The starting design was a 125-residue nanobody that sat with its CDR3 across a set of strands on a Sporosarcina pullulanase (possibly just one domain of the enzyme) and its CDR2 against a neighbouring loop. Every structure and binding outcome here was predicted by computation, and none was measured.

Target sequence: MQIVNGTVEELIDPTGIIEGQRYEVLLTVKVDEEDELFNEEGTGLRMLYSVKDGQRKMLTYQFYELATGSPFDVEWDEEEQAAAEQYSTGLFPAL

Starting nanobody: EVQLLESGGGEVQPGGSLRLSCAASGFTFSSYIMSWYRQAPGKQREWVSTIYLNDKGVYAESVKGRFTISRDNAKNTLYLQMSSLRAEDTAVYYCAKAKGRRGWLAPYGYGLDYWGQGTLVTVKP

Predicted starting complex, target first:
């Protein structure tokens, strides 16, 4: 799995009562055609992060089809997780 | 102007079925991820189900296997087929429109920009 690019965006809490800040991270990934994550229209990896008291925590993640937004029912392995979280760290401003 | 109008609520016995509808206007319906939420008396609004652009539905654990989300893009209408209804399903049900393709955050209350006024479902004790 190769990470091609990524973005981070702060989420606005509609209730105003959630502790800490929430961020959506969107990554574009490339996988081999034999991979179950392969999609001709492209594959993404999206993550929800929480930042509180200078501590960043990944709350959930999901692989998805870029064209439809539809989730893949596939869990990442340790190497994919490490690569995704490391790439995502570089998207955030210094904490 | 975006409008979402829910209907199909009513009273039903335990184990019964209802089909909710949400008539949508003011946007290109087929281009947006849509969700159902519900709010029971005295409780916070909770996520029920989301439908993606390829019509794949995902569900909260509490309704999985009993509820089916669907839509008819030709009629600009979102549906929720509810079966095996229980007293804890009593709530006002809302449909909601995702902002862009961010409907995946619906369980966390993010990525939604419009909702309807709701339709009441009452499951008798």
């Amino acid at each position: 799995m190769q990470i091609v690019n990524g973005t981070v965006e702060e989420l606005i809490d509609p209730t105003g009562i959630i502790e800490g800040q929430r961020y959506e991270v969107l990554l574009t990934v490339k996988v081999d055609e034999e991979d179950e994550l392969f999609n001709e229209e492209g594959t993404g990896l999206r993550m929800l992060y929480s930042v509180k008291d200078g501590q960043r925590k990944m709350l959930t993640y999901q692989f998805y089809e870029l064209a439809t937004g539809s989730p893949f029912d596939v869990e990442w392995d340790e190497e994919e997780q490490a690569a995704a979280e490391q790439y995502s760290t570089g998207l955030f401003p210094a904490l | 102007e975006v409008q979402l109008l829910e209907s199909g609520g009513g009273e039903v016995q335990p184990g019964g079925s209802l089909r909710l509808s949400c008539a949508a206007s003011g946007f290109t319906f087929s281009s947006y991820i849509m969700s159902w939420y519900r709010q029971a008396p005295g409780k916070q609004r909770e996520w029920v189900s989301t439908i993606y652009l390829n019509d794949k539905g995902v569900y909260a654990e509490s309704v999985k296997g009993r509820f089916t989300i669907s839509r008819d893009n030709a009629k600009n209408t979102l549906y929720l087929q509810m079966s095996s209804l229980r007293a804890e399903d009593t709530a006002v049900y809302y449909c909601a429109k995702a902002k862009g393709r961010r409907g995946w955050l619906a369980p966390y209350g993010y990525g939604l920009d419009y909702w309807g006024q709701g339709t009441l479902v009452t499951v008798k004790p």

Numbering runs sequentially along each chain, with no antibody scheme. In CDR3, Trp104 lay against the target's Arg46, Met47, Leu48, Thr60 and Gln62 and hydrogen bonded to its Glu24. The binder's Leu105, Tyr108 and Tyr110 covered the surface around target Leu11 and Leu48. Its Arg102 formed salt bridges with target Glu9 and Glu24, and its Arg101 reached the backbone of target Ala67. In CDR2, Tyr52, Leu53, Asn54 and Lys56 lined the target loop from Thr68 to Pro71. This was the initial running best.

When Ile33 to Ala and Asn54 to Asp were modeled, the stability of the complex was about unchanged, so neither was kept. Ile33 in CDR1 had only grazed target Thr68, leaving alanine little to lose. Asp54, nearly the same shape as asparagine, still rested on target Thr68 and hydrogen bonded to Ser70, although it brought a negative charge near the target's Glu65.

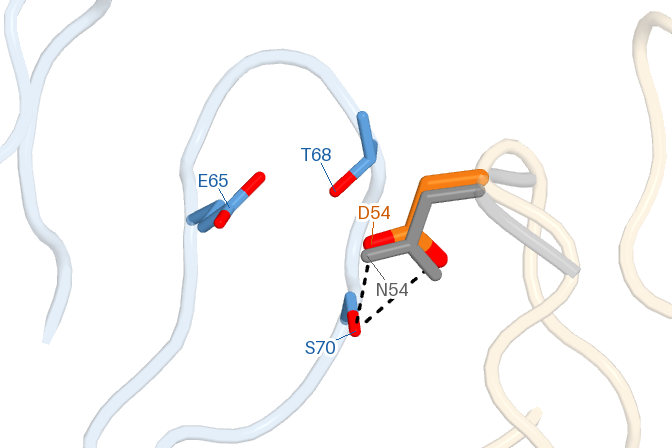
Asn54 to Asp beside target Glu65, Thr68 and Ser70, with the old side chain gray, the new one orange and target residues blue. In every panel, a dashed line is a polar contact in that particular model; only those that persist from model to model count as bonds in the text.

With Leu105 to Lys and Gly109 to Met, predicted affinity fell sharply. Leu105 had nestled against target Leu11, Glu24 and Leu48, while Gly109 had no lasting contact. The design could not be placed reliably on the target. A charge between leucines is a plausible cause, but giving position 109 a side chain could also have distorted CDR3.

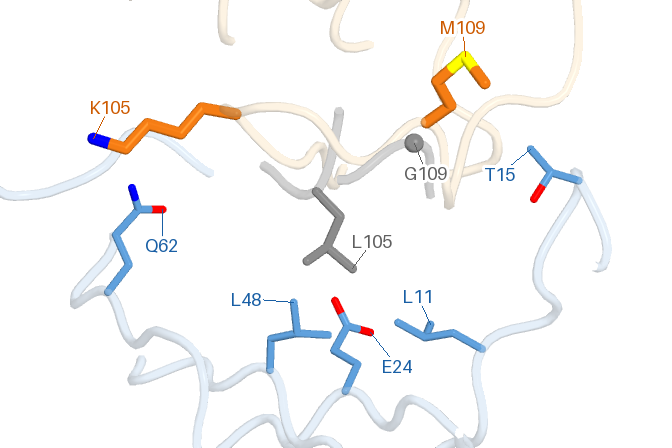
Leu105 to Lys and Gly109 to Met, laid onto the earlier pose near target Leu11, Glu24 and Leu48.

Leu53 to Gln with Asn54 to Asp appeared highly detrimental to predicted binding. Both original residues had leaned on target Thr68, and no trustworthy arrangement emerged without them. Since Asp54 had been tolerated earlier, suspicion fell on the polar glutamine, which may cover threonine's methyl group less well than leucine does.

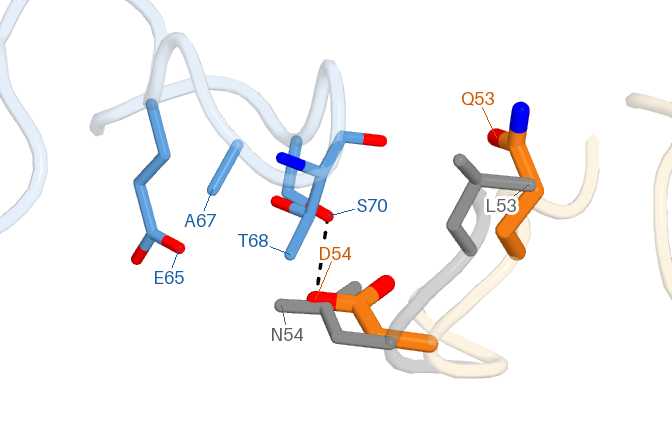
Leu53 to Gln and Asn54 to Asp near target Glu65, Ala67, Thr68 and Ser70.

Modeled next were Ile33 to Val and Leu53 to Trp, which appeared to impair binding severely. The binder's placement became uncertain. Position 33 had already accepted alanine, so the likelier problem was tryptophan, hydrophobic like leucine but perhaps too bulky for the spot beside target Thr68.

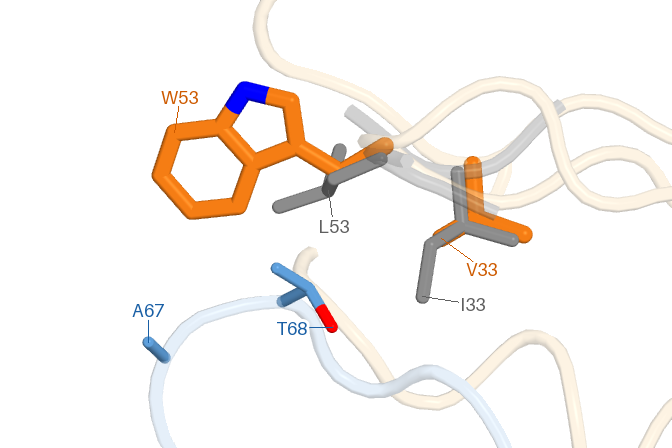
Ile33 to Val and Leu53 to Trp with target Ala67 and Thr68.

Applied to the starting design, Asn54 to Asp and Arg102 to Lys were predicted to be neutral for binding and were not adopted. Asp54 behaved as it had in the first edited design. Lys102 preserved the salt bridge to target Glu9 but no longer engaged Glu24, suggesting that arginine's hold on both acids was dispensable.

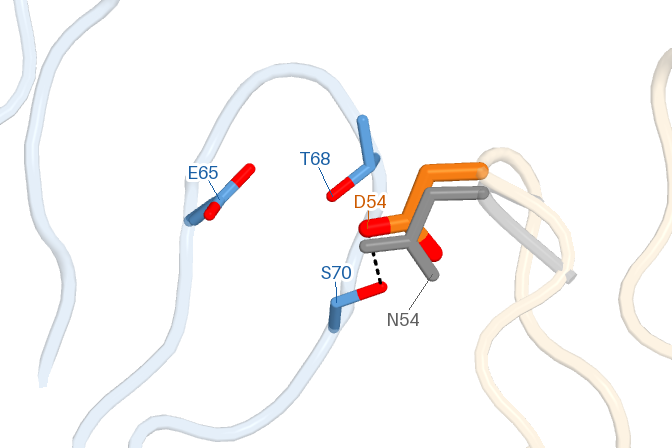
Asn54 to Asp among target Glu65, Thr68 and Ser70.

When Arg102 to Ser and Tyr108 to Arg were modeled, the complex was about as stable as before, and the running best stood. Ser102 replaced the salt bridges with a hydrogen bond to target Glu24. Arg108 lay on target Leu48 and Thr60 as tyrosine had, presumably using its long hydrocarbon stem. The binder's Trp104 and Leu105 slipped off target Leu48 and Leu11, respectively, at no evident net cost.

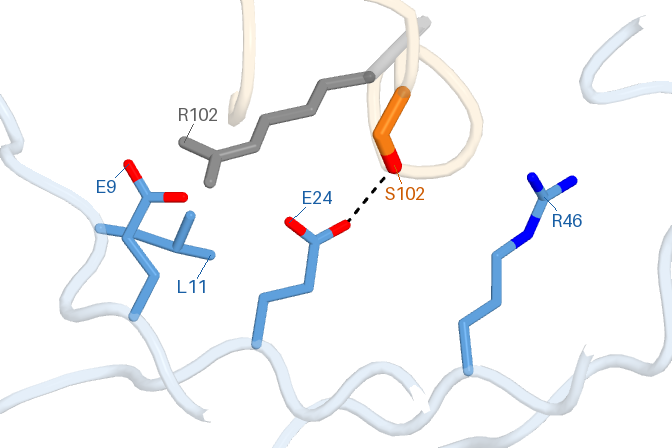
Arg102 to Ser near target Glu9, Leu11, Glu24 and Arg46.

The binder was then modified through Leu53 to His and Tyr110 to Gln, and its computed affinity dropped steeply. Tyr110 had spread its ring over target Leu11, Asp13 and Arg22, which glutamine would probably cover poorly. However, the leucine against target Thr68 was also gone, and without a dependable structure the two effects could not be separated.

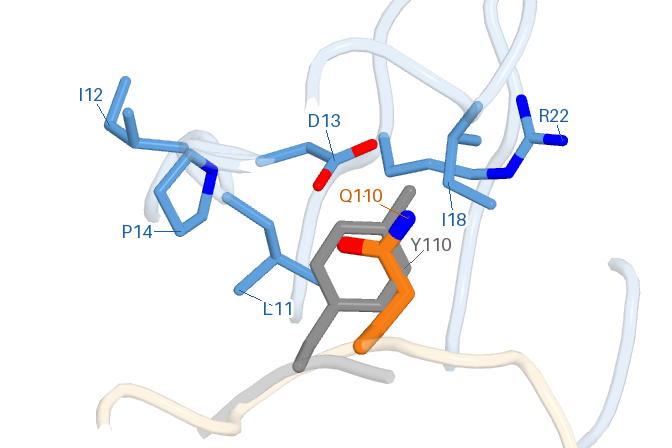
Tyr110 to Gln facing target Leu11, Asp13, Arg22 and their neighbours.

Val58 to Thr with Arg101 to Asn appeared beneficial to predicted binding, and this design became the running best. The contacts did not explain the gain. Position 58 only brushed target Pro71 either way, and Asn101 gave up the hydrogen bond to the backbone of target Ala67 without finding a steady replacement. In this new background, the binder's Arg102 rested on target Leu26 instead of forming salt bridges, and its Tyr110 lay on target Leu11, Ile18 and Arg22.

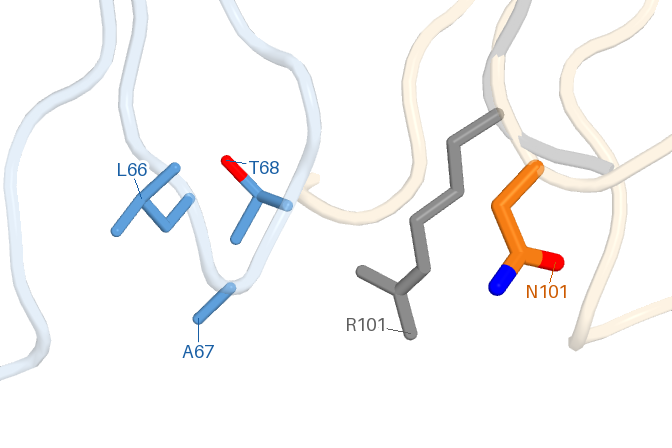
Arg101 to Asn alongside target Leu66, Ala67 and Thr68.

Modeled on that background were Arg102 to Pro and Tyr108 to Lys, which appeared to weaken binding greatly. No convincing complex was obtained. Proline may have forced an unsuitable bend where Arg102 had met target Leu26, or lysine may have been a poor substitute on target Leu48 and Thr60. Arginine had been tolerated at 108, so positive charge alone was an unlikely explanation.

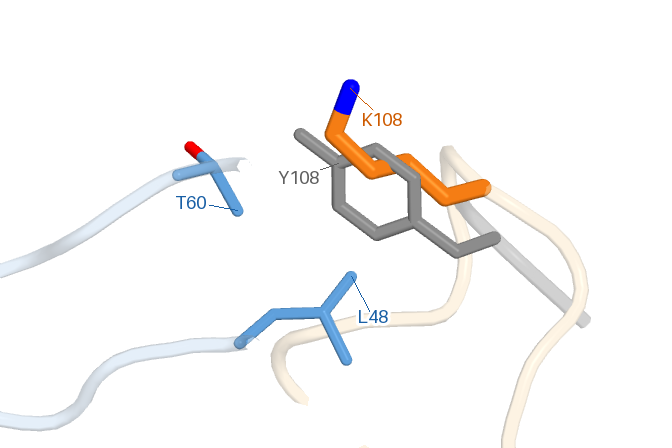
Tyr108 to Lys over target Leu48 and Thr60.

Applied to the running best, Arg102 to Lys and Leu105 to Asn were predicted to be very detrimental to binding. The nanobody no longer had a well-defined position. Lys102 had been acceptable in the starting background, which pointed toward Asn105, a short polar side chain ill suited to the target's Leu11 and Leu48.

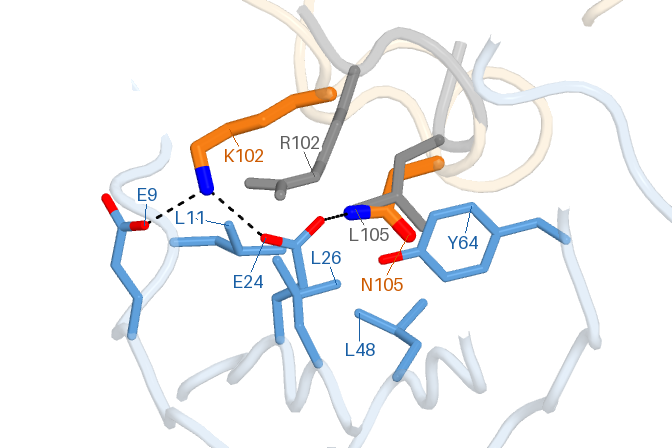
Arg102 to Lys and Leu105 to Asn amid target Leu11, Glu24, Leu26 and Leu48.

When Gly57 to Pro and Arg102 to Asn were modeled, stability was essentially unaffected, and the pair was not carried forward. Position 57 had no persistent contact before or after. Asn102 left target Leu26 and hydrogen bonded to Glu24 and Arg46, as an amide can donate to an acid while accepting from an arginine. Meanwhile, the binder's Trp104 gained target Tyr61 and its Leu105 lost target Leu11.

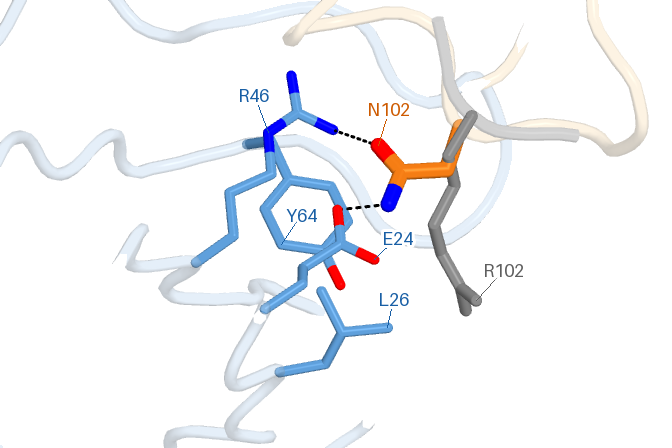
Arg102 to Asn with target Glu24, Leu26, Arg46 and Tyr64.

With Asp55 to Gly and Arg102 to Asn, predicted affinity held steady, as did the running best. Neither residue at 55 engaged the target consistently. This time Asn102 merely skimmed target Leu11 and Glu24, and the binder's Leu105 again came off Leu11. The asparagine's hydrogen bonds therefore seemed to depend on its context.

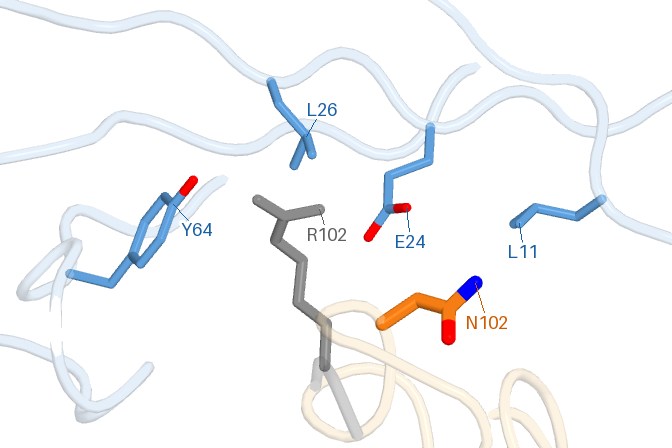
Arg102 to Asn beside target Leu11, Glu24, Leu26 and Tyr64.

Tyr52 to Arg with Tyr110 to Arg appeared strongly detrimental to computed binding. Tyr52 had covered target Gly69, Ser70 and Pro71, the sort of backbone and proline surface that suits a flat ring, while Tyr110 had adjoined target Arg22. Lost ring packing or repulsion from that arginine could be responsible, but the resulting structure was too uncertain to tell.

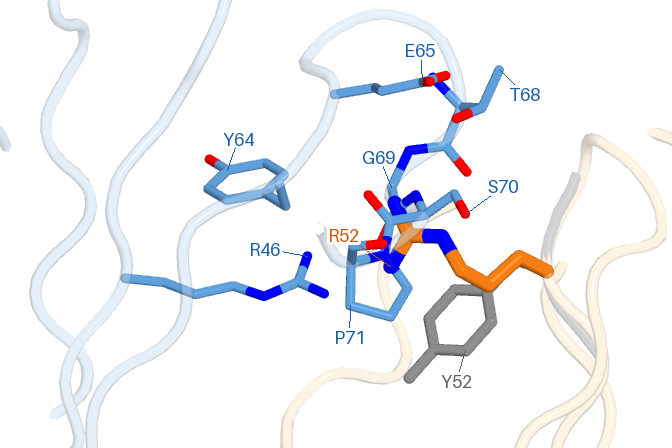
Tyr52 to Arg, laid onto the earlier pose by target Gly69, Ser70 and Pro71.

The next design modeled Trp104 to Glu and Leu105 to Val, which appeared to impair binding badly. Where tryptophan had spanned the target's strands and hydrogen bonded to Glu24, glutamate made only glancing contact with target Arg46. Val105 sat against target Arg46 and Leu48, the binder's Tyr110 also reached Leu48, and its Asn54 lost the bond to target Ser70. Removing the broad indole ring probably mattered most, though valine may have contributed.

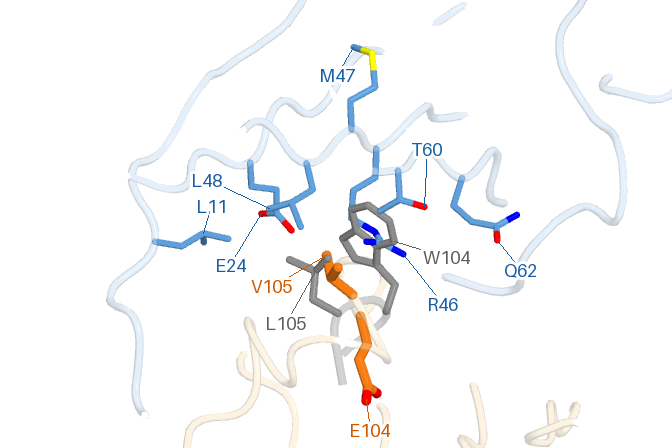
Trp104 to Glu and Leu105 to Val against target Glu24, Arg46, Leu48 and nearby residues.

Applied together, Asn54 to Ser and Arg102 to Val were predicted to be detrimental to binding. Ser54 retained the contact with target Thr68 and the hydrogen bond to Ser70. Val102, whose side chain cannot hydrogen bond, scarcely reached target Leu11 and Glu24, and the binder's Leu105 lost Leu11. Similar contacts had accompanied a neutral result with Asn102, so they did not fully explain the decline.

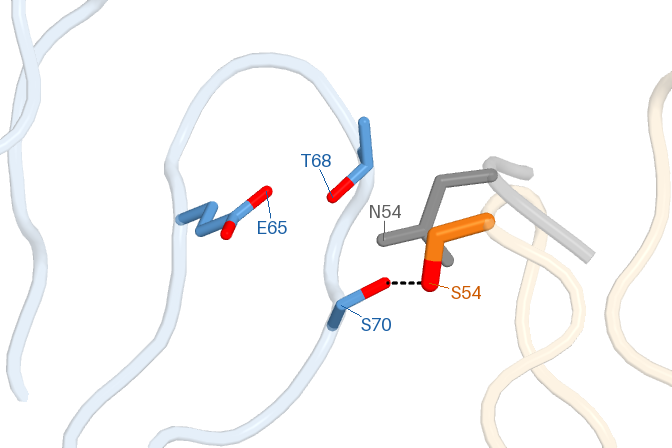
Asn54 to Ser near target Glu65, Thr68 and Ser70.

When Ala98 to Gly and Arg102 to Asn were modeled, the complex was greatly stabilized, giving a new running best. Asn102 hydrogen bonded to target Glu24 and Arg46. The binder's previously idle Asn101 now bonded to the backbone of target Leu66 and Ala67 and settled against Thr68. Some packing was given up: Leu105 with target Leu11, Tyr108 with target Thr60 and Tyr110 with target Arg22.

Position 98 had no steady contact in either form. Because Asn102 had brought no gain with other partners, one reasonable inference is that glycine's backbone freedom let CDR3 seat both asparagines at once. Gly98 was never tried alone, so the credit belongs to the pair.

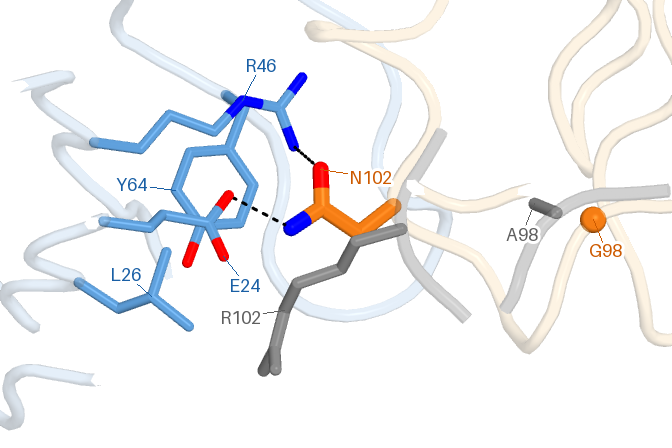
Ala98 to Gly and Arg102 to Asn with target Glu24, Leu26, Arg46 and Tyr64.

That binder was modified through Trp104 to Arg and Leu105 to Thr, and its expected affinity plunged. No reliable binding arrangement remained. Arginine would bring a like charge toward target Arg46 while removing a ring that by now also touched target Tyr61, and threonine would offer target Leu48 less hydrophobic surface. Either could have unseated the loop.

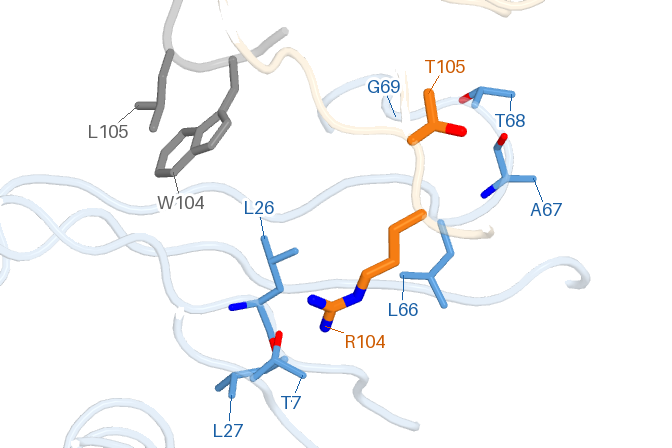
Trp104 to Arg and Leu105 to Thr, laid onto the earlier pose, with target Leu26, Leu27 and Leu66 through Gly69.

Asn101 to Thr with Asn102 to Ser appeared very harmful to predicted binding. Thr101 lost the bonds to the backbone of target Leu66 and Ala67 and only brushed Glu24 and Leu26. Ser102 held target Glu24 but not Arg46, and the binder's Trp104 lost target Leu48 and Tyr61. A new backbone bond from Leu53 to target Thr68 and restored packing by the binder's Tyr108 and Tyr110 did not compensate. The shorter hydroxyl side chains seemingly could not span the gaps that the amides had.

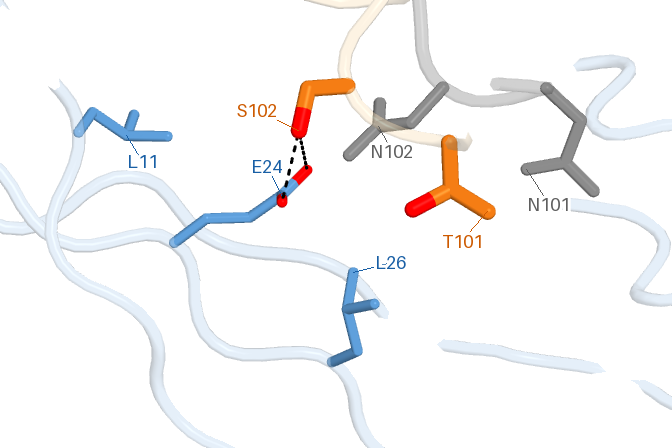
Asn101 to Thr and Asn102 to Ser near target Leu11, Glu24 and Leu26, with the old binder laid onto the new pose.

Also modeled were Trp104 to Tyr and Leu105 to Ile, which appeared to reduce binding drastically. Tyr104 touched target Glu24, Arg46 and Leu48, with a backbone hydrogen bond to Glu24, but missed Met47 and Thr60 through Gln62. Ile105 made no lasting contact. The binder gained backbone bonds to target Thr68 and Gly69 and a salt bridge from Lys99 to target Glu9. However, its Asn102 lost the bond to target Arg46, and its Lys56 and Asn101 lost packing on target Pro71 and Gly69. Even these conservative edits rearranged the interface, suggesting that exact shape mattered.

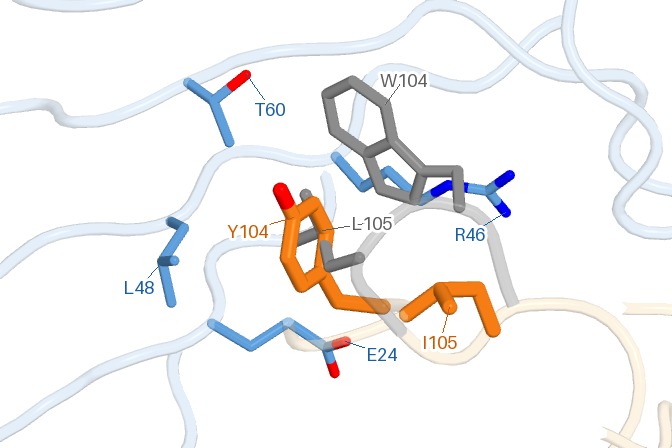
Trp104 to Tyr and Leu105 to Ile by target Glu24, Arg46, Leu48 and Thr60, with the old binder laid onto the new pose.

The best design overall carried Val58 to Thr, Ala98 to Gly, Arg101 to Asn and Arg102 to Asn. It was predicted to bind far better than the start, and its interface was modeled with confidence.

Final nanobody: EVQLLESGGGEVQPGGSLRLSCAASGFTFSSYIMSWYRQAPGKQREWVSTIYLNDKGTYAESVKGRFTISRDNAKNTLYLQMSSLRAEDTAVYYCAKGKGNNGWLAPYGYGLDYWGQGTLVTVKP

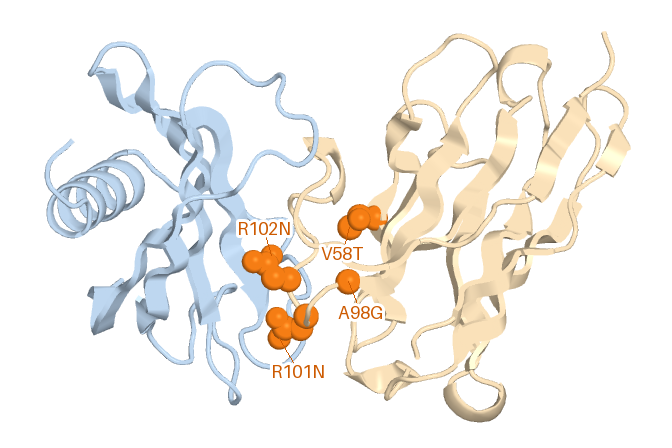
The whole final complex, with the target pale blue, the binder pale orange and side chains that differ from the start as orange spheres.

For this target, the predictions favor a binder with Trp104 spread across the strands from target Arg46 to Gln62 and Leu105 beside it on target Leu48. They favor asparagines at 101 and 102, the first bonding to the backbone of target Leu66 and Ala67 and the second bridging target Glu24 and Arg46, accompanied by Gly98. The starting salt bridges were not needed, and Thr58 came along without a clear role.

Around that core, the favored binder keeps Tyr52, Leu53 and Lys56 on the target's Thr68 to Pro71 loop, a small hydrogen bonding residue at 54 for target Ser70, and Tyr108 and Tyr110 over target Leu48 and Leu11. The predictions argue against replacing Leu53, Trp104 or Leu105 even with other hydrophobic residues, swapping Tyr52 or Tyr110 for flexible polar side chains, putting proline or valine at 102, or shortening both asparagines. Since every edit came with a partner, those warnings are firmest at 53, 104 and 105, where several different replacements all accompanied large predicted losses.